The target was an HPt domain-containing protein.

Target sequence: MPNKSLSDAAIRQRLAEAIGRTRQNFIDDLIVKMPEIEGLQARIGACPGDRDALDRLAFLTHRMSGIAATVGFPEIGKRAGAIHDLVSSFERSDRHQTILSREIETLLDLMEDAVVDEM

Starting binder sequence: LSLEYVARFLRRHDEGEPPTVQSEEAIEVFEYVMNWLERNDDGLDPGEERIIDRFLAMFRSLIRALA

Structure prediction before any mutation:
């Protein structure tokens, strides 16, 4: 017997459960992505024109930016978005590289804080 | 479900279908989208990415409306 409609309270409860599951998956994914982002940072530091590393970082930070605010990590989303924008606006300058490196360190710190806080 | 279904859902939302009906469906689509993103960790073509980005923006608005 299908139930096609739920009360507003039931809808809110189901929404909270879906967001909660996604939040947990997001945290689990942060654990996997931190070492990958650290590796990408090292590759870009050694070779600022490493297009493959830049493209991967742009992809990861864009996806992270799209999800983080929804699951309750707006600062992670903001910093990931800033990194995505920096990487996407390809420039080879010492200032751009310094800003990018600082933004990556800030993001990694926020990711670590989120993982620790959920333990 | 499919990304084409997600795109059609977004069009129906833009056309002003009742929010309560769309809320149940939106939660199901959200779960589909999250699972799809988990399976597609190596890249999206731009059209797929645009659909996902638009859906997530709409979903955040839904969350605010229900809060």
């Amino acid at each position: 017997m299908p139930n096609k409609s739920l009360s507003d309270a039931a809808i809110r409860q189901r929404l909270a459960e879906a967001i909660g599951r996604t939040r947990q998956n997001f945290i689990d994914d942060l654990i996997v992505k931190m070492p990958e982002i650290e590796g990408l940072q090292a590759r870009i530091g050694a070779c600022p024109g490493d297009r493959d590393a830049l493209d991967r970082l742009a992809f990861l930070t864009h996806r992270m930016s799209g999800i983080a605010a929804t699951v309750g990590f707006p600062e992670i989303g903001k910093r990931a978005g800033a990194i995505h924008d920096l990487v996407s606006s390809f420039e080879r300058s010492d200032r751009h590289q310094t800003i990018l490196s600082r933004e990556i360190e800030t993001l990694l710190d926020l990711m670590e804080d989120a993982v620790v806080d959920e333990m | 479900l499919s990304l084409e279904y997600v795109a059609r859902f977004l069009r129906r939302h833009d056309e002003g279908e009742p929010p309560t009906v769309q809320s149940e469906e939106a939660i199901e689509v959200f779960e589909y989208v999250m699972n799809w993103l988990e399976r597609n960790d190596d890249g999206l073509d731009p059209g797929e990415e645009r659909i996902i980005d638009r859906f997530l923006a709409m979903f955040r608005s839904l969350i605010r409306a229900l809060a």

All structures and binding effects here were computed, so they are plausible guesses rather than measurements.

## Mutant 1: I27Y, N40Y, D41E

Combining I27Y in the binder's second helix with N40Y and D41E in the following loop gave far lower predicted affinity than the starting design. Ile27 had rested against target Arg14 and Leu15, while Asn40 and Asp41 made backbone hydrogen bonds to target Arg63 and Arg56, respectively. The mutant could not be placed reliably. Tyrosine may have crowded position 27, but no substitution could be singled out.

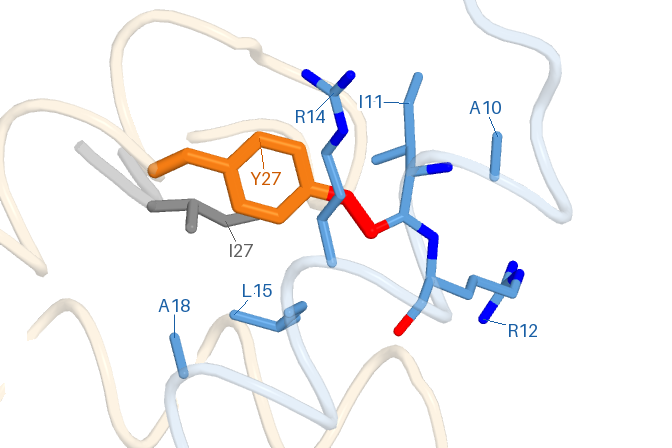
I27Y near target Arg14 and Leu15, with the old side chain gray, the new one orange and target residues blue. Dashes in these pictures mark polar contacts in a single prediction; the description keeps to bonds found in a majority of the models.

## Mutant 2: F59M, R60T

Predicted affinity was lower with F59M and R60T in helix 3. Phe59 had lain against target Leu15 and Thr70, which methionine only grazed. Thr60 hydrogen-bonded to target Thr70 but lost arginine's bond to the backbone of target Gly66, probably for lack of reach.

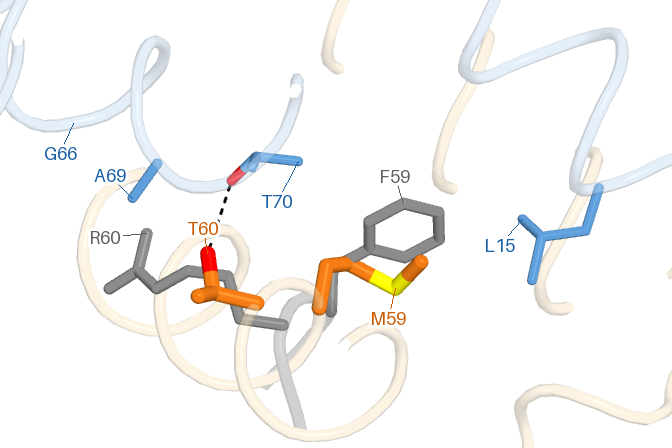
F59M and R60T beside target Leu15, Gly66 and Thr70.

## Mutant 3: I27V, D53Y

I27V in helix 2 and D53Y in helix 3 lowered predicted affinity. Valine kept isoleucine's contacts with target Arg14 and Leu15. Tyrosine traded Asp53's hydrogen bond to target His62 for packing against target His62, Arg63 and Gly66. Backbone hydrogen bonds to target Arg12 and Arg56 also vanished, so the polar losses may have outweighed the added packing.

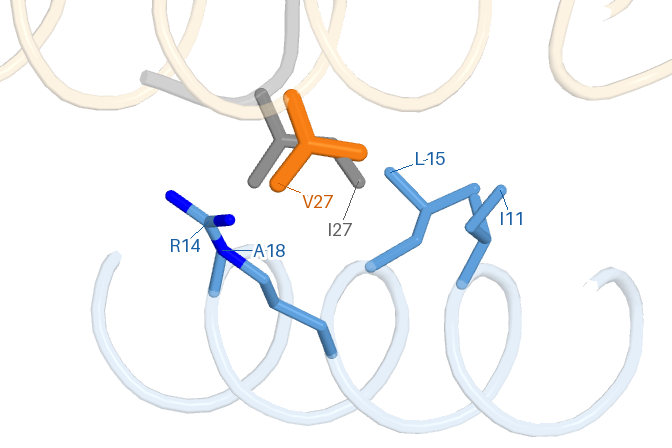
I27V among target Ile11, Arg14, Leu15 and Ala18.

## Mutant 4: M34I, R50E, L56F

With M34I in helix 2 and R50E and L56F in helix 3, predicted affinity fell. Ile34 and Phe56 kept the old contacts with target Thr22 and Gly66, respectively, and both reached target Ile67. Position 50 had no lasting partner either way. Binder Arg60, however, lost its hydrogen bond to target Gly66, perhaps because the new side chains disturbed a close fit.

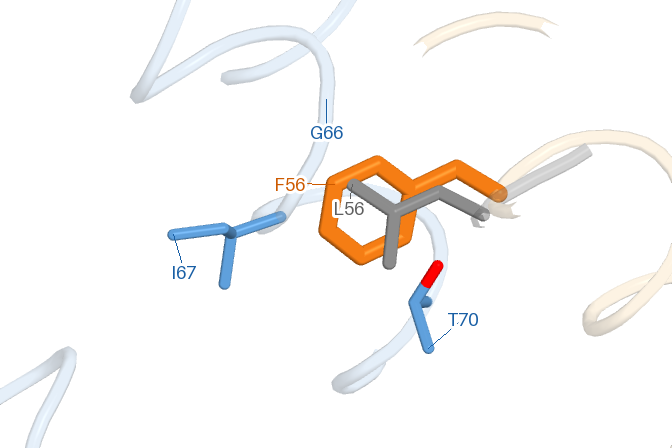
L56F next to target Gly66, Ile67 and Thr70.

## Mutant 5: T20F, R60E

Pairing T20F in helix 2 with R60E in helix 3 made predicted affinity much lower. Thr20 had only brushed target Ile11, whereas Arg60 engaged target Gly66 and Thr70. No dependable binding arrangement emerged. Glutamate cannot donate arginine's hydrogen bond to a backbone carbonyl, a plausible cause, though the phenylalanine may have contributed.

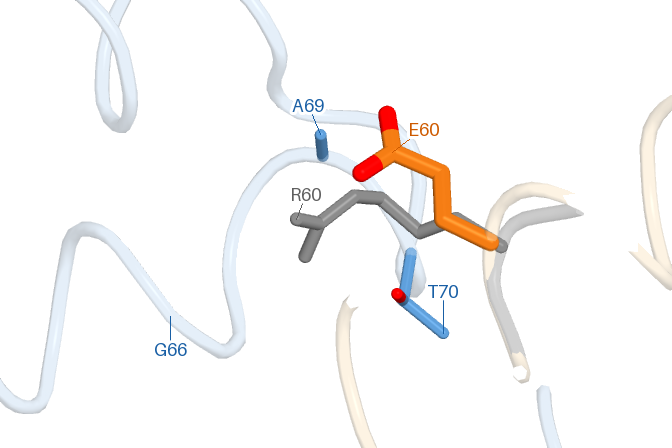
R60E with target Gly66, Ala69 and Thr70.

## Mutant 6: E28A, L37F

The helix 2 substitutions E28A and L37F led to lower predicted affinity. Alanine removed Glu28's salt bridge to target Arg14, while Phe37 preserved leucine's contacts with target Arg63 and Ile67. Binder Arg60 also stopped packing against target Thr70, so the missing charge pair may not have been the whole explanation.

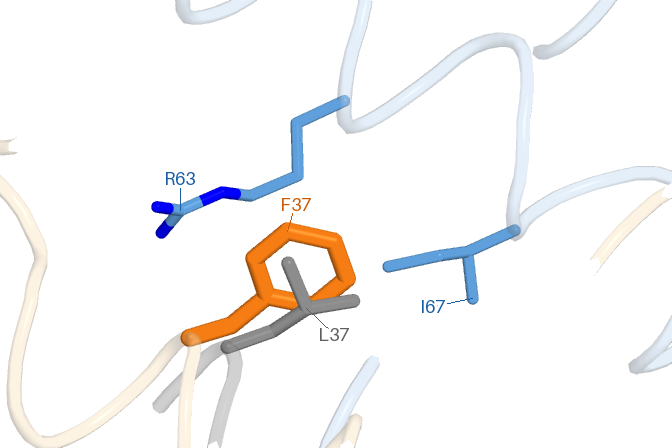
L37F beside target Arg63 and Ile67.

## Mutant 7: L37D, A67D

Predicted affinity dropped with L37D in helix 2 and A67D at the binder's C-terminus. Leu37 had leaned on target Arg63 and Ile67, and Ala67 had skimmed target Arg12. Aspartates might seem suited to those arginines, but the mutant's placement was uncertain. Losing leucine's nonpolar surface may have cost more than charge attraction offered.

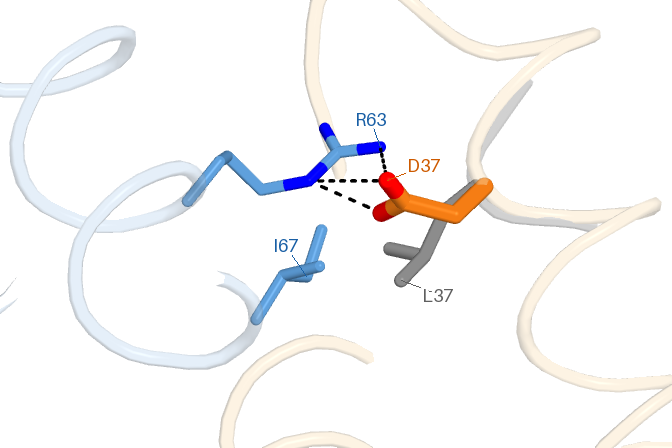
L37D near target Arg63 and Ile67.

## Mutant 8: E28Q, D41E, L44M

E28Q in helix 2, with D41E and L44M in the loop, left predicted affinity about the same and was not kept. Gln28 gave up the salt bridge to target Arg14, suggesting it was dispensable. Glu41 retained the backbone bond to target Arg56 but approached the similarly charged target Asp29. Met44 settled against target Phe59, which leucine had hardly reached, possibly offsetting those costs.

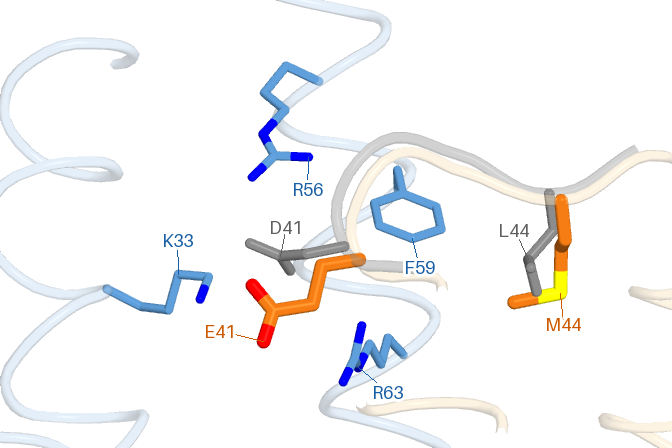
D41E and L44M with target Arg56, Phe59 and Arg63.

## Mutant 9: D41R, D42I, L56D

The loop substitutions D41R and D42I, plus L56D in helix 3, sharply lowered predicted affinity. Asp41 had bonded through the backbone to target Arg56, Asp42 had made only glancing contact, and Leu56 had covered target Gly66. The mutant gave no trustworthy complex. Burying a charge against glycine, or bringing arginine toward the target's arginines, could each have been responsible.

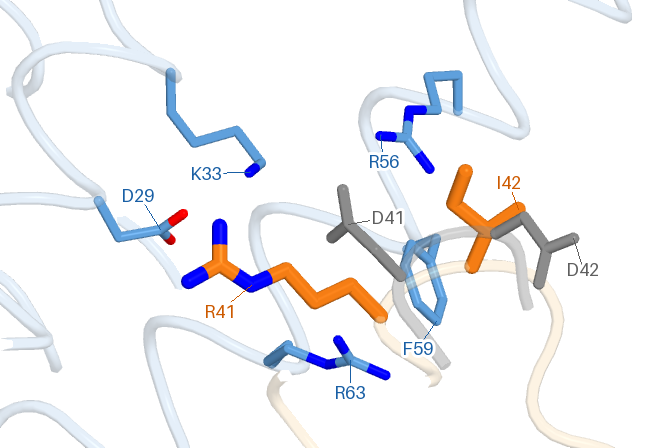
D41R and D42I, overlaid on the earlier design's pose, near target Arg56, Phe59 and Arg63.

## Mutant 10: I27E, D41W, G43L

For I27E in helix 2 with D41W and G43L in the loop, predicted affinity was far lower. The binder's position was unresolved, leaving only the old contacts as clues. Glutamate probably suited target Leu15 less than Ile27 had, and the loop may have struggled with added bulk near target Arg56 and Phe59.

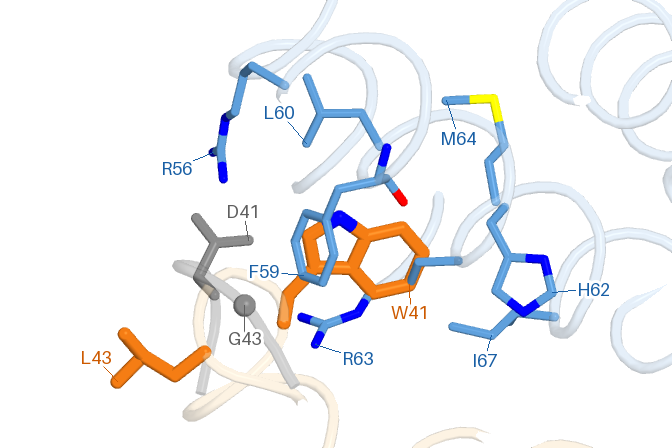
D41W and G43L, superimposed on the earlier design's pose, with target Arg56, Phe59 and Arg63.

## Mutant 11: I27M, F30L

I27M and F30L, both in helix 2, brought a large fall in predicted affinity. Phe30 had spanned target Ala18, Thr22 and Thr70, next to Ile27 on target Arg14 and Leu15. Both replacements were hydrophobic, yet no convincing fit appeared, suggesting that shape mattered here too.

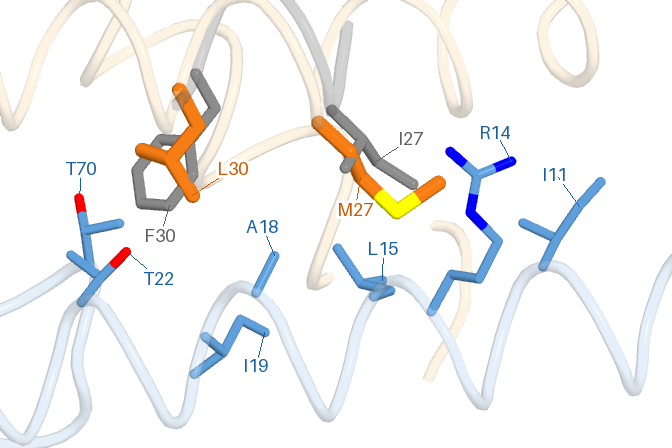
I27M and F30L among target Leu15, Ala18, Thr22 and Thr70.

## Mutant 12: D42Q, E49Q

With D42Q in the loop and E49Q in helix 3, predicted affinity was higher, and this mutant replaced the starting sequence as the working design. Position 42 remained at the fringe of target Arg56 and Phe59. Gln49 still lay against target His62 but lost glutamate's hydrogen bond to it. Binder Met34 gained contact with target Ile67 while packing loosened elsewhere, so the contacts did not clearly explain the gain.

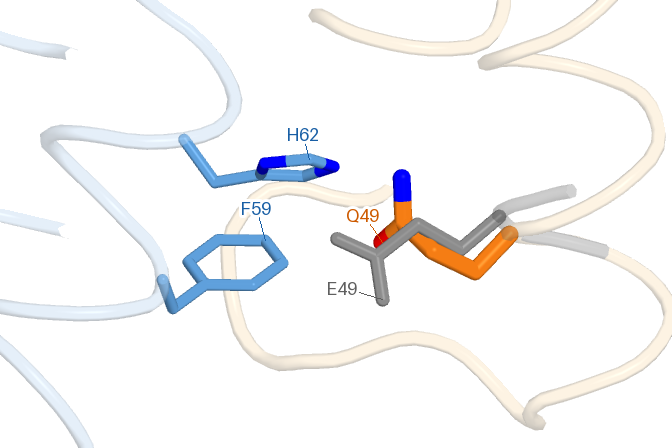
E49Q beside target Phe59 and His62.

## Mutant 13: E28V, L37K

Adding E28V and L37K to helix 2 left predicted affinity far lower than in the new working design. There, Glu28 only grazed target Arg14, while Leu37 packed against target Arg63 and made a backbone hydrogen bond to it. The mutant had no reliable placement, possibly because lysine's positive charge repelled that arginine.

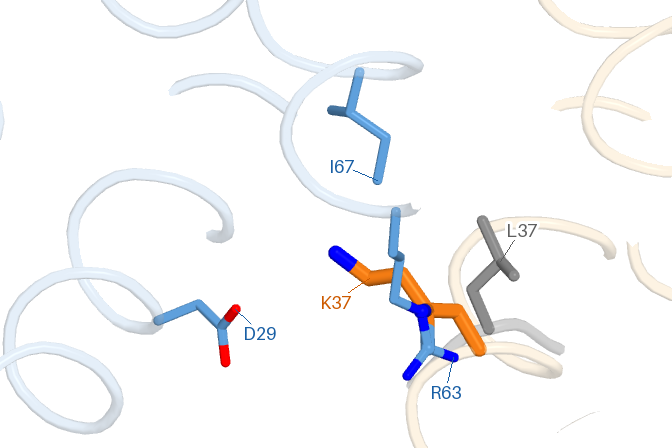
L37K with target Asp29, Arg63 and Ile67.

## Mutant 14: R50E, L62F, L66V

R50E, L62F and L66V in helix 3 raised predicted affinity and were all carried forward. Leu62 had lacked a steady partner, but the larger Phe62 reached target Leu15. Val66 nestled against target Ile11, Arg12 and Leu15, where leucine had merely brushed the last of these. Position 50 stayed out of contact, and binder Arg60 gained a hydrogen bond to target Thr70. Better coverage of the nonpolar patch probably helped, though no substitution was tested alone.

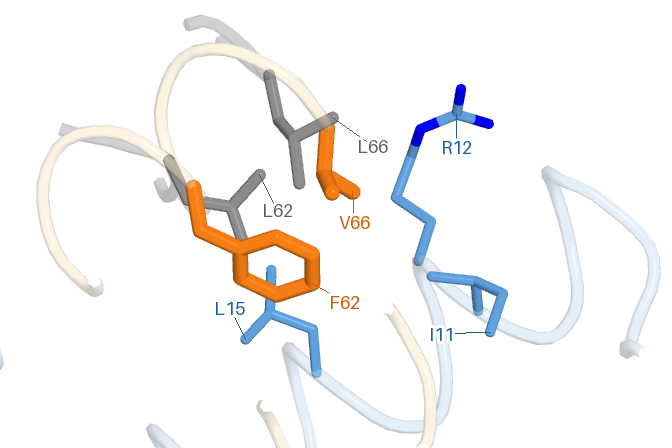
L62F and L66V near target Ile11, Arg12 and Leu15, with the old binder laid onto the new pose.

## Mutant 15: L37Q, D41W

L37Q in helix 2 and D41W in the loop gave much lower predicted affinity. Glutamine added a hydrogen bond to target Arg63 but lost leucine's contact with target Ile67. Tryptophan lay against target Lys33 and Leu60, without Asp41's backbone bond to target Arg56. The new interactions apparently could not make up for the old ones.

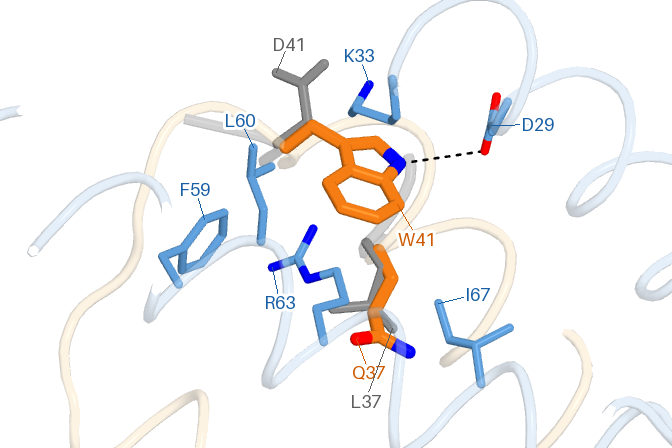
L37Q and D41W among target Lys33, Leu60, Arg63 and Ile67.

## Mutant 16: H13V, A67L

After H13V in helix 1 and A67L at the C-terminus, predicted affinity rose, and both joined the working design. Position 13 made no sustained target contact before or after. Leu67 reached target Arg12 and Leu15, where alanine had had no firm hold, making extended hydrophobic packing the likelier explanation.

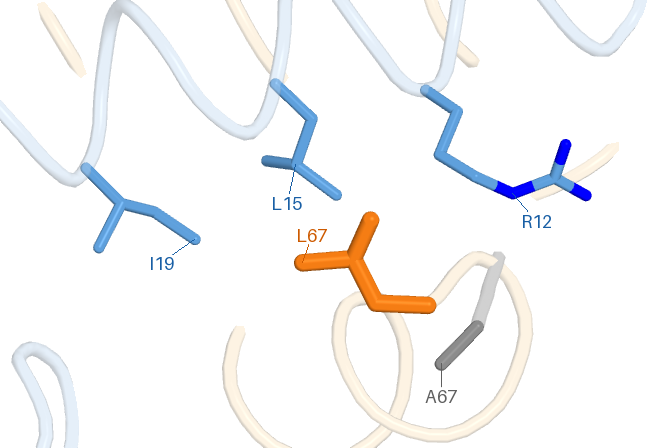
A67L beside target Arg12, Leu15 and Ile19.

## Mutant 17: G43V, L44S

The loop substitutions G43V and L44S left predicted affinity essentially unchanged and were not retained. Valine, like glycine, only skimmed target Phe59. Ser44 and binder Gln49 gained hydrogen bonds to target Arg63, but such bonds compete with water, which may have limited their value.

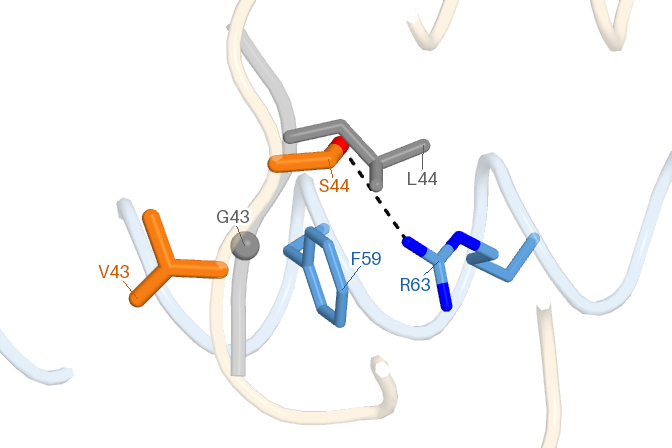
G43V and L44S next to target Phe59 and Arg63.

## Mutant 18: I27D, D41W, F62E

Together, I27D in helix 2, D41W in the loop and F62E in helix 3 sent predicted affinity far lower. No credible binding mode remained. Ile27 and Phe62 had both covered target Leu15, a poor partner for acidic side chains, and Asp41's backbone bond to target Arg56 may also have suffered.

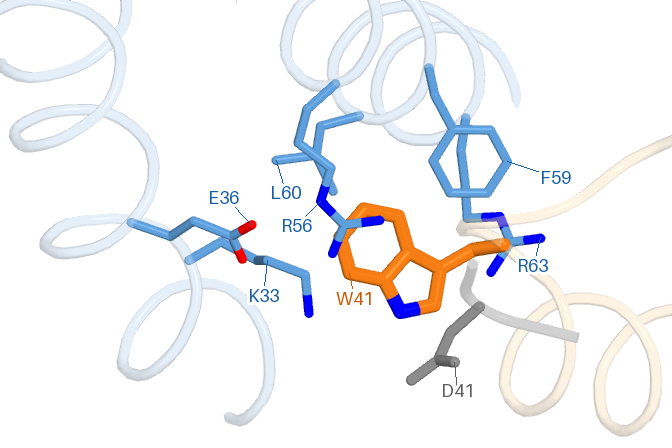
D41W, placed on the earlier design's pose, near target Lys33, Arg56 and Leu60.

## The resulting design

Mutant 16 was the best overall, with far higher predicted affinity than the start. It carried H13V, D42Q, E49Q, R50E, L62F, L66V and A67L.

Final binder sequence: LSLEYVARFLRRVDEGEPPTVQSEEAIEVFEYVMNWLERNDQGLDPGEQEIIDRFLAMFRSFIRAVL

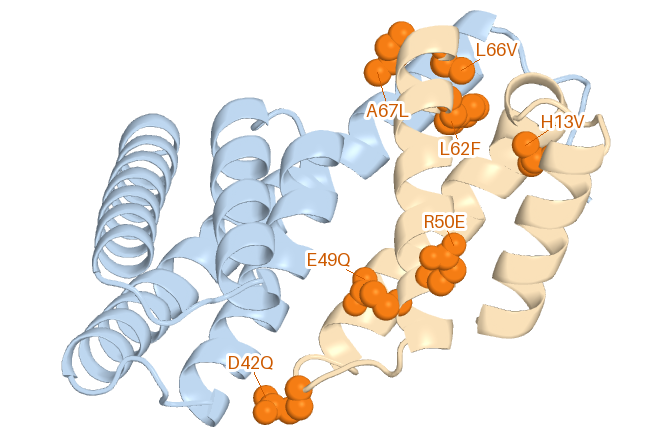
The final complex, with the target pale blue, the binder pale orange and side chains that differ from the start as orange spheres.

## What this target wants

The predictions favored hydrophobic coverage of target Leu15 and its neighbors, supplied by binder Ile27, Phe59, Phe62, Ile63, Val66 and Leu67. They also favored keeping aromatic Phe30 against target Ala18, Thr22 and Thr70, Leu37 against target Arg63 and Ile67, and Leu56 over target Gly66.

Around that core, the preferred design used the long donor Arg60 to reach the backbone of target Gly66, Asp53 to bond with target His62, and helix 2 glutamates to pair with target Arg14 and Arg21. Binder Asn40 and Asp41 held target Arg63 and Arg56 through backbone hydrogen bonds.

Because substitutions came in groups, the warnings are tentative. The predictions disfavored mutants with charges at binder positions 27, 37, 56 or 62, tryptophan or arginine at 41, or a replacement for Phe30 or Arg60.